# Fitting a two-helix minibinder to a CarD-like protein

The starting design was a 76-residue minibinder that laid two helices against a CarD-like/TRCF RNAP-interacting domain-containing protein from a Vulcanimicrobiota bacterium.

Target: MSSMILEEGSKIFHSLHGLGTVESIEEKIVLGRPTRFTVSSFGDDGLKIMINLDRKDSMVRPVVETTEVPEIMQYLQSYELELPSKAPTRYTLNLNKLKTGDVFSLCEVIKSLTALSTRRKLSPKDQTMLEKSRRHLAEELGYVYQSDPGEMEARIDQACRFGFN

Starting binder: MSTAELERLLRRLKREFRRVLKLGQQVGYRLAKEQEAGGSEEVKEALKEAAEVYREIARALFRQILAVMAELEAQA

Co-folded model of the target and the binder:
């Protein structure tokens, strides 16, 4: 059961698409059951995605609370685990973290790939994942703090570098 | 609690936090390998559930760390 309170205009976070806006909520019969869907828009080009809210693996969550932002920023500084050496497994590990929808798992991906990037050139897939993940977190936190996403992205990057000392 | 007691607690909490994070990553690594090998859905689902438990424990430990750090700052 989804615990989200949703209406038109509500903000949500999609694990792979980032910050989005609920444009409509629809109920449809799917496989004989009433099922709730949102039609939500994401990104600058307004990509519209229909999301099944009643699935456990829907990959959406509410945006974080303002009071959680300091905790999130401190987590970025505190997380220091090494990534696996094999690039395909490293990519799959991180993709699985992103798919959880958990903001702290998102932080782990950003922090660990940032750390890896200081030691070696990231693969194209890892580089894209880092850039998108950092931008998505920045957009979410910027929305919550009513601040510029670009400034928030810089703060996230700096927080990731703090723990290298 | 005294400052010294809080500092000992903080060190213990940080050690347990890192240990639980490492355990969760080992499970996550195993899940990634099962996915690459086309392993059974039952095994993959069990690994996802185990990873979720470790995430919950790690988050709880991290919140305790933040609380102890705040108390230490208040005593300074």
């Amino acid at each position: 059961m989804s615990s989200m309170i949703l209406e038109e205009g509500s903000k949500i976070f999609h694990s792979l698409h980032g910050l989005g806006t609920v444009e409509s909520i629809e109920e449809k019969i799917v496989l004989g059951r009433p099922t709730r869907f949102t039609v939500s828009s994401f990104g600058d080009d307004g990509l519209k995605i229909m999301i099944n809210l009643d699935r456990k693996d829907s990959m959406v969550r509410p945006v974080v609370e303002t009071t959680e932002v300091p905790e999130i920023m401190q987590y970025l500084q505190s997380y220091e685990l090494e990534l696996p050496s094999k690039a395909p497994t490293r990519y799959t590990l991180n993709l699985n973290k992103l798919k959880t929808g958990d903001v702290f798992s998102l932080c782990e991906v950003i922090k660990s790939l940032t750390a890896l990037s200081t030691r070696r050139k990231l693969s194209p897939k890892d580089q894209t994942m880092l850039e998108k993940s950092r931008r998505h977190l920045a957009e979410e936190l910027g929305y919550v703090y009513q601040s510029d996403p670009g400034e928030m992205e810089a703060r996230i990057d700096q927080a990731c570098r703090f723990g290298f000392n | 609690m005294s400052t010294a007691e809080l500092e000992r607690l903080l060190r213990r909490l940080k050690r347990e936090f890192r240990r639980v994070l490492k355990l969760g990553q080992q499970v996550g690594y195993r899940l990634a390998k099962e996915q690459e090998a086309g392993g059974s859905e039952e095994v993959k689902e069990a690994l996802k559930e185990a990873a979720e438990v470790y995430r919950e424990i790690a988050r709880a430990l991290f919140r305790q760390i933040l609380a102890v750090m705040a108390e230490l700052e208040a005593q300074a």

On helix 1, the binder's F17, L21, Q25, Y29 and A32 followed a strip of the target from Y75 to T92, while Q35 and E36 hydrogen-bonded to target N96 and T89. On helix 2, R55 and R59 rested against target T100 and F104, and F62, R63 and L66 met the target helix carrying E71 and Q74.

All structures and effects on binding here were computed, not measured. Each variant was built on and compared with the template, meaning the best binder up to that point.

## Along helix 2

F62->L was predicted to bind worse. The phenylalanine had nestled against target E71, Q74, Y75 and S78, and with leucine the binder could not be placed reliably. A smaller side chain may cover too little of that patch.

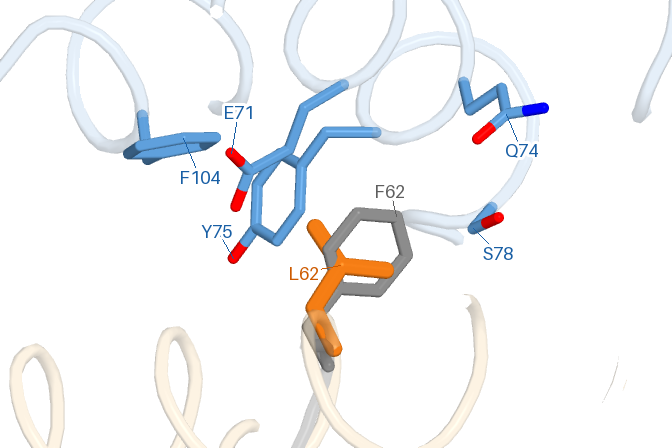
F62->L laid onto the template's pose near target E71, Q74, Y75, S78 and F104, with the old side chain gray, the new one orange and target residues blue. Each close-up shows one of several predicted models, with close polar atoms joined by dashes; some don't hold up in repeat predictions, and the text doesn't count them.

L47->F + Q75->R was expected to enhance affinity, and the pair became part of the template. Neither binder position touched the target consistently, before or after. The contacts therefore do not explain the gain, and neither substitution can be credited alone.

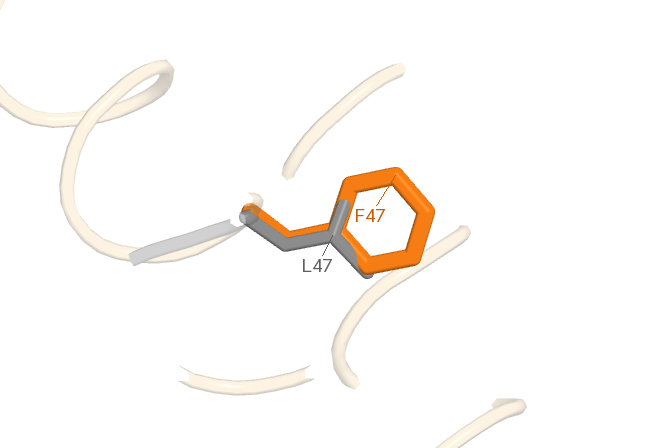
L47->F, with no target residue near enough to draw.

## The far end of helix 1

E36->Q was predicted to reduce affinity. Glutamine kept a hydrogen bond to target T89 and added others to T92 and the backbone of P88. Elsewhere, however, binder R18 lost a salt bridge to target E80, and binder K22 came off target L81. Extra hydrogen bonds apparently did not make up for those losses or for the missing negative charge.

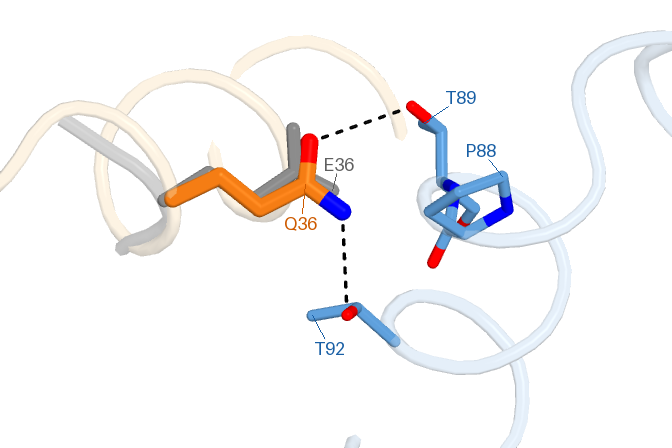
E36->Q beside target P88, T89 and T92.

With Y29->I, the binder was predicted to bind better, and isoleucine was carried forward. Tyrosine had leaned on target P84 and T89, whereas isoleucine touched only P84, and the salt bridge from binder R18 to target E80 disappeared here too. The gain came despite these losses, perhaps because a compact, branched side chain sat more comfortably against the proline.

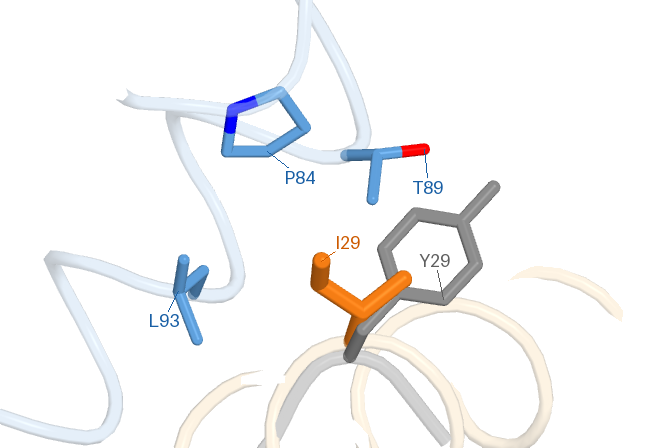
Y29->I beside target P84, T89 and L93.

## Across the binding face

R59->E + F62->I was expected to reduce affinity sharply. In the template, R59 formed salt bridges with target D102 and E108, hydrogen-bonded to Y75 and S105, and lay against F104. The variant docked differently, with neither new residue holding on to the target. Glutamate would plausibly be repelled by those two acids, though the simultaneous loss of the F62 ring may also have contributed.

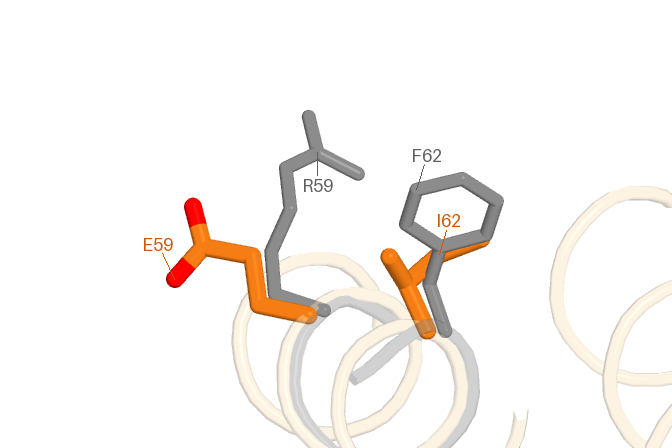
R59->E + F62->I, with the template binder laid onto the variant's pose and no target residue close enough to show.

L21->M gave a variant predicted to bind worse, although methionine touched target Y79 and L81 just as leucine had. The neighboring binder residue Q25 gained a hydrogen bond to target K97 but lost one to Y79, along with its contact with L93. The more flexible methionine may have supported this part of the interface less well.

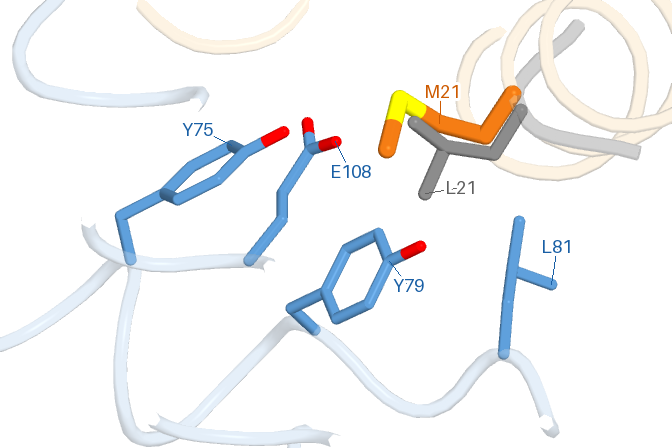
L21->M among target Y75, Y79, L81 and E108.

For Q35->L, the prediction was much worse binding. Glutamine had hydrogen-bonded to target N96, which leucine only grazed, and binder Q25 again lost its bond to target Y79. The two amides could trade hydrogen bonds in a way that a hydrocarbon side chain cannot, which probably accounts for some of the drop.

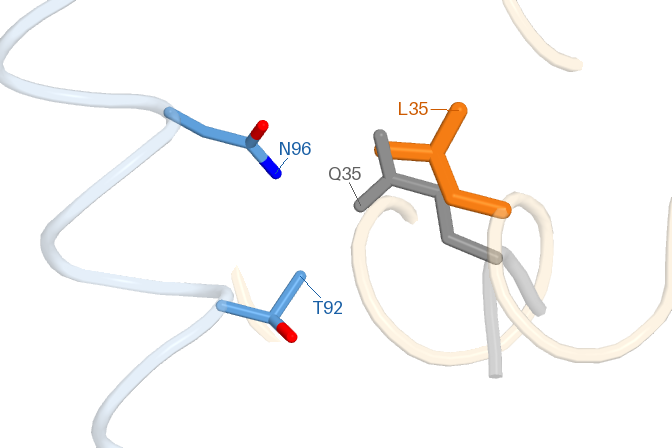
Q35->L next to target T92 and N96.

R59->W was also predicted to bind far worse. The binder shifted to another pose, in which tryptophan made no lasting contact with the target. With F62 left intact, this variant isolated the cost of replacing the arginine. A large ring, it seems, was no substitute for a positive charge that could reach both target D102 and E108.

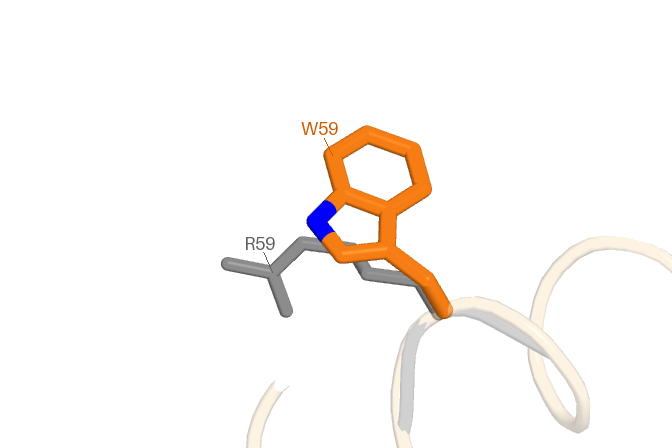
R59->W, with the template binder overlaid on the variant's pose and no target residue within drawing range.

## Helix 1 around target P84 and T89

A large loss of affinity was expected from E36->I. Glutamate had rested on target P88 and hydrogen-bonded to T89, including its backbone, while the isoleucine variant had no dependable pose. Carboxylates are good partners for the exposed backbone NH groups near the start of a helix, where T89 sits. That would fit the milder penalty for glutamine, which can still form hydrogen bonds, and the heavier one for isoleucine, whose side chain cannot.

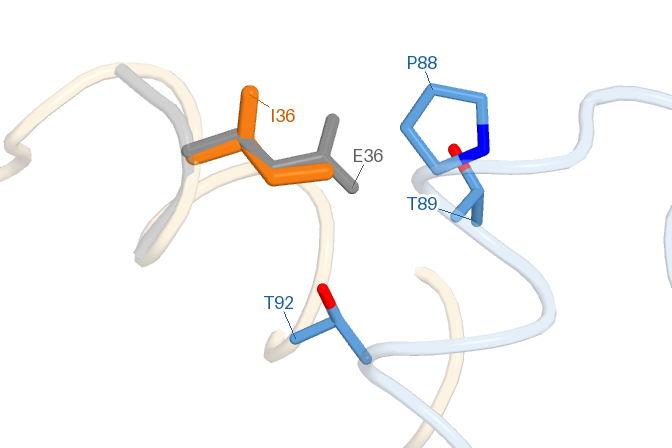
E36->I alongside target P88, T89 and T92.

I29->L was predicted to bind much worse, even though it only exchanged one isomer for another. Leucine still touched target P84, but binder E36 lost its hydrogen bond to the backbone of target T89. Moving the side chain's branch point may have nudged this end of the helix, suggesting that shape mattered more than hydrophobicity alone.

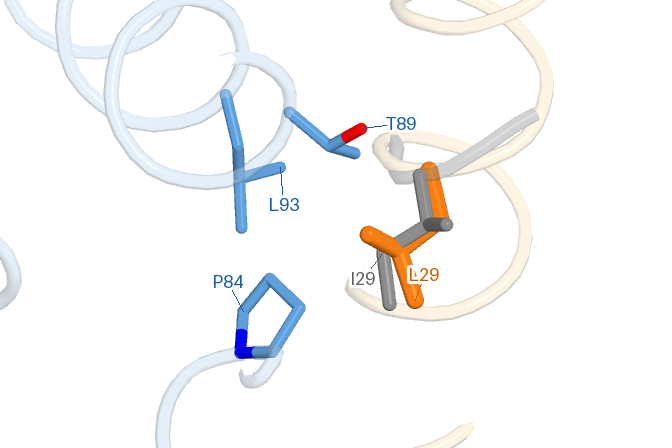
I29->L near target P84, T89 and L93.

## Facing target E71

F62->R was expected to reduce affinity greatly. The contacts of phenylalanine with target E71, Q74, Y75 and S78 vanished as the binder settled into a different pose. Arginine found no stable partner despite the glutamate in that patch, so the site seemed to favor a flat, nonpolar surface over a complementary charge.

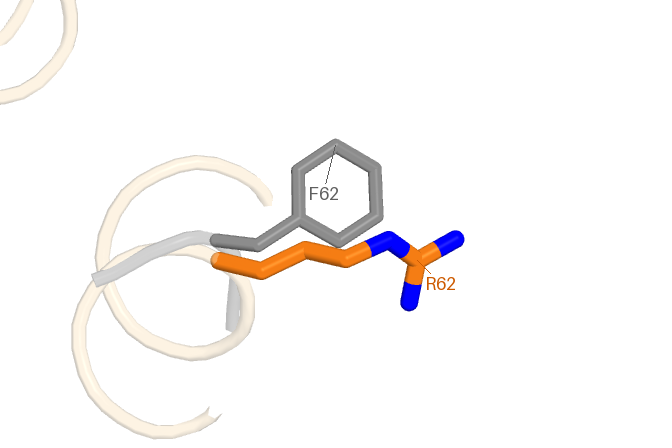
R62 and the original F62, with the template binder laid onto the variant's pose and no target residue near enough to draw.

One position along, R63->Q was predicted to bind far worse. Arginine had formed a salt bridge with target E71, but the shorter, neutral glutamine made no consistent contact, and the binder docked differently. Polarity alone was apparently not enough.

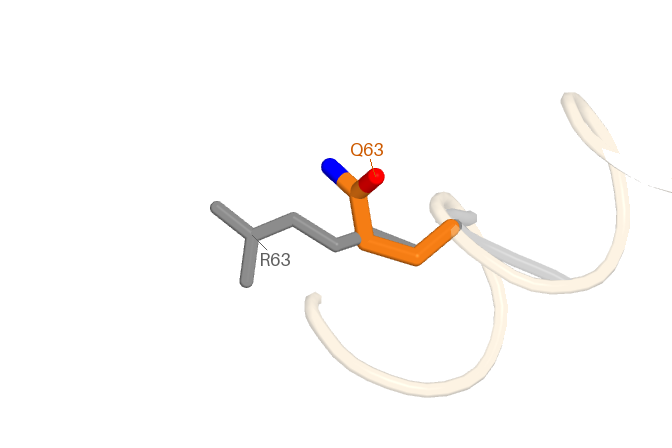
R63->Q, with the template binder overlaid on the variant's pose and no target residue close enough to show.

R63->M likewise brought a steep drop in predicted affinity, and its placement on the target was uncertain. Methionine is long and flexible like arginine but cannot form a salt bridge with target E71. Together with the glutamine variant, this pointed to charge as the useful property.

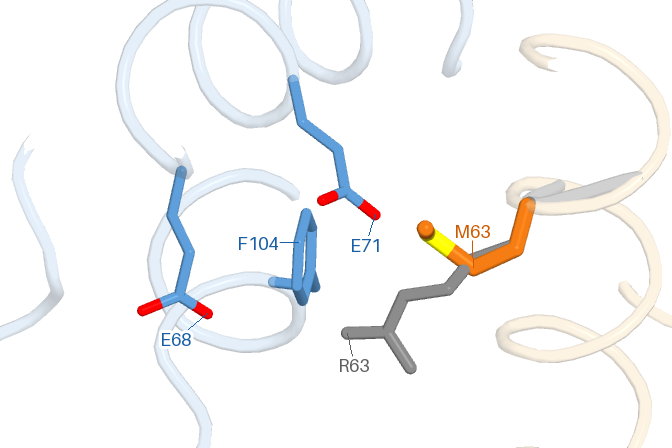
R63->M laid onto the template's pose near target E68, E71 and F104.

E36->N + F62->Y was predicted to bind worse. The pose changed, and neither new residue kept the old contacts, around target T89 for position 36 and around Y75 for position 62. Asparagine has less reach than glutamate, and tyrosine adds a hydroxyl to the ring, but their effects could not be separated.

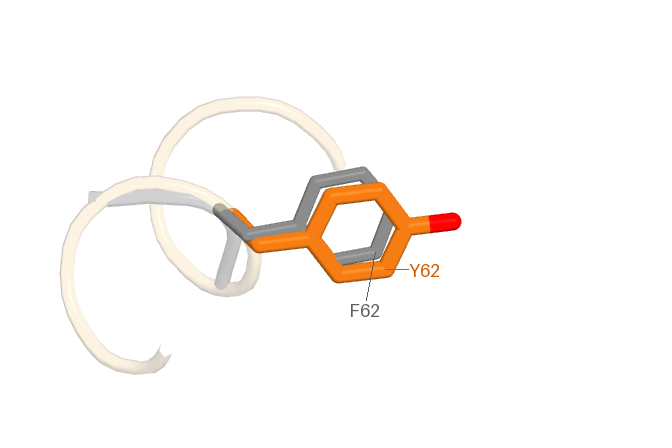
F62->Y, with the template binder laid onto the variant's pose and no target residue within drawing range.

## Charged positions on both helices

E16->R was expected to enhance affinity greatly, and it joined the template. Neither residue at this helix 1 position made lasting contact with the target. Elsewhere, binder Q25 gained a hydrogen bond to target K97, and binder F62 lost touch with target E71. That Q25 bond had also appeared with L21->M, so the contacts offer no clear explanation. The charge reversal may have acted indirectly, through the binder's fold or longer-range electrostatics.

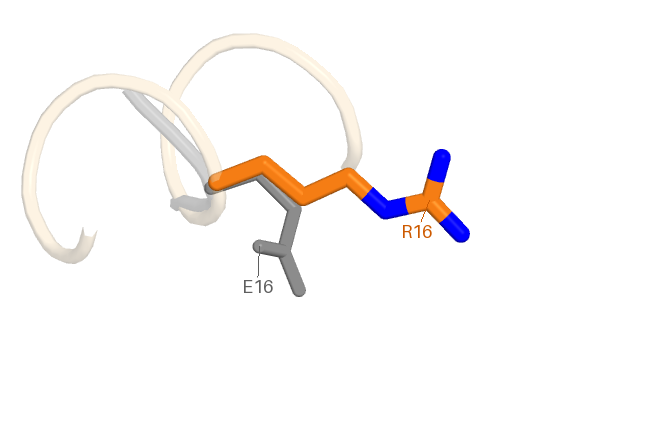
E16->R, with no target residue near enough to draw.

R59->F + R63->A was predicted to bind far worse. It removed both arginines that had paired with target D102, E108 and E71, and no reliable pose emerged. The loss cannot be divided between the two substitutions, but it agreed with the single replacements at each position.

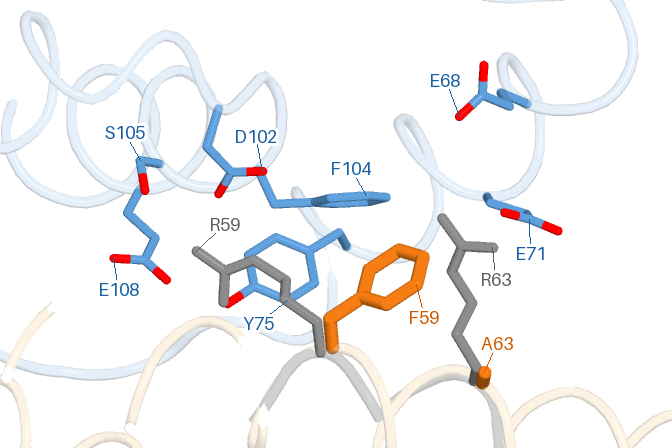
R59->F + R63->A laid onto the template's pose among target E68, E71, Y75, D102, F104, S105 and E108.

## The whole interface

The best design combined E16->R + Y29->I + L47->F + Q75->R. It was predicted to bind far better than the starting design, with a confidently modelled interface.

Final binder: MSTAELERLLRRLKRRFRRVLKLGQQVGIRLAKEQEAGGSEEVKEAFKEAAEVYREIARALFRQILAVMAELEARA

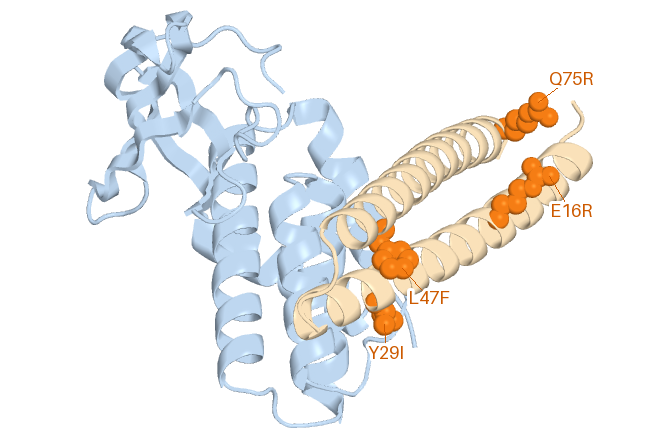
The final complex, with the target pale blue, the binder pale orange and the side chains that differ from the start as orange spheres.

On helix 2, the predictions favor arginine at binder position 59, facing target D102 and E108, and at position 63, facing E71. Between them they favor phenylalanine at position 62, against target Q74 and Y75.

On helix 1, they favor leucine over methionine at position 21, against target Y79 and L81, and isoleucine over tyrosine or leucine at position 29, against P84. The end of this helix appears to need polar groups: glutamine at 35 for target N96, and glutamate at 36 for T89. Binder F17, K22, Q25, A32, R55 and L66 also lined the final interface but were never varied.

The predictions argue against removing the charges at 36, 59 and 63, replacing the ring at 62, or making position 35 hydrophobic. They also favor keeping R16 and the F47 and R75 pair, although none of these binder residues touched the target consistently.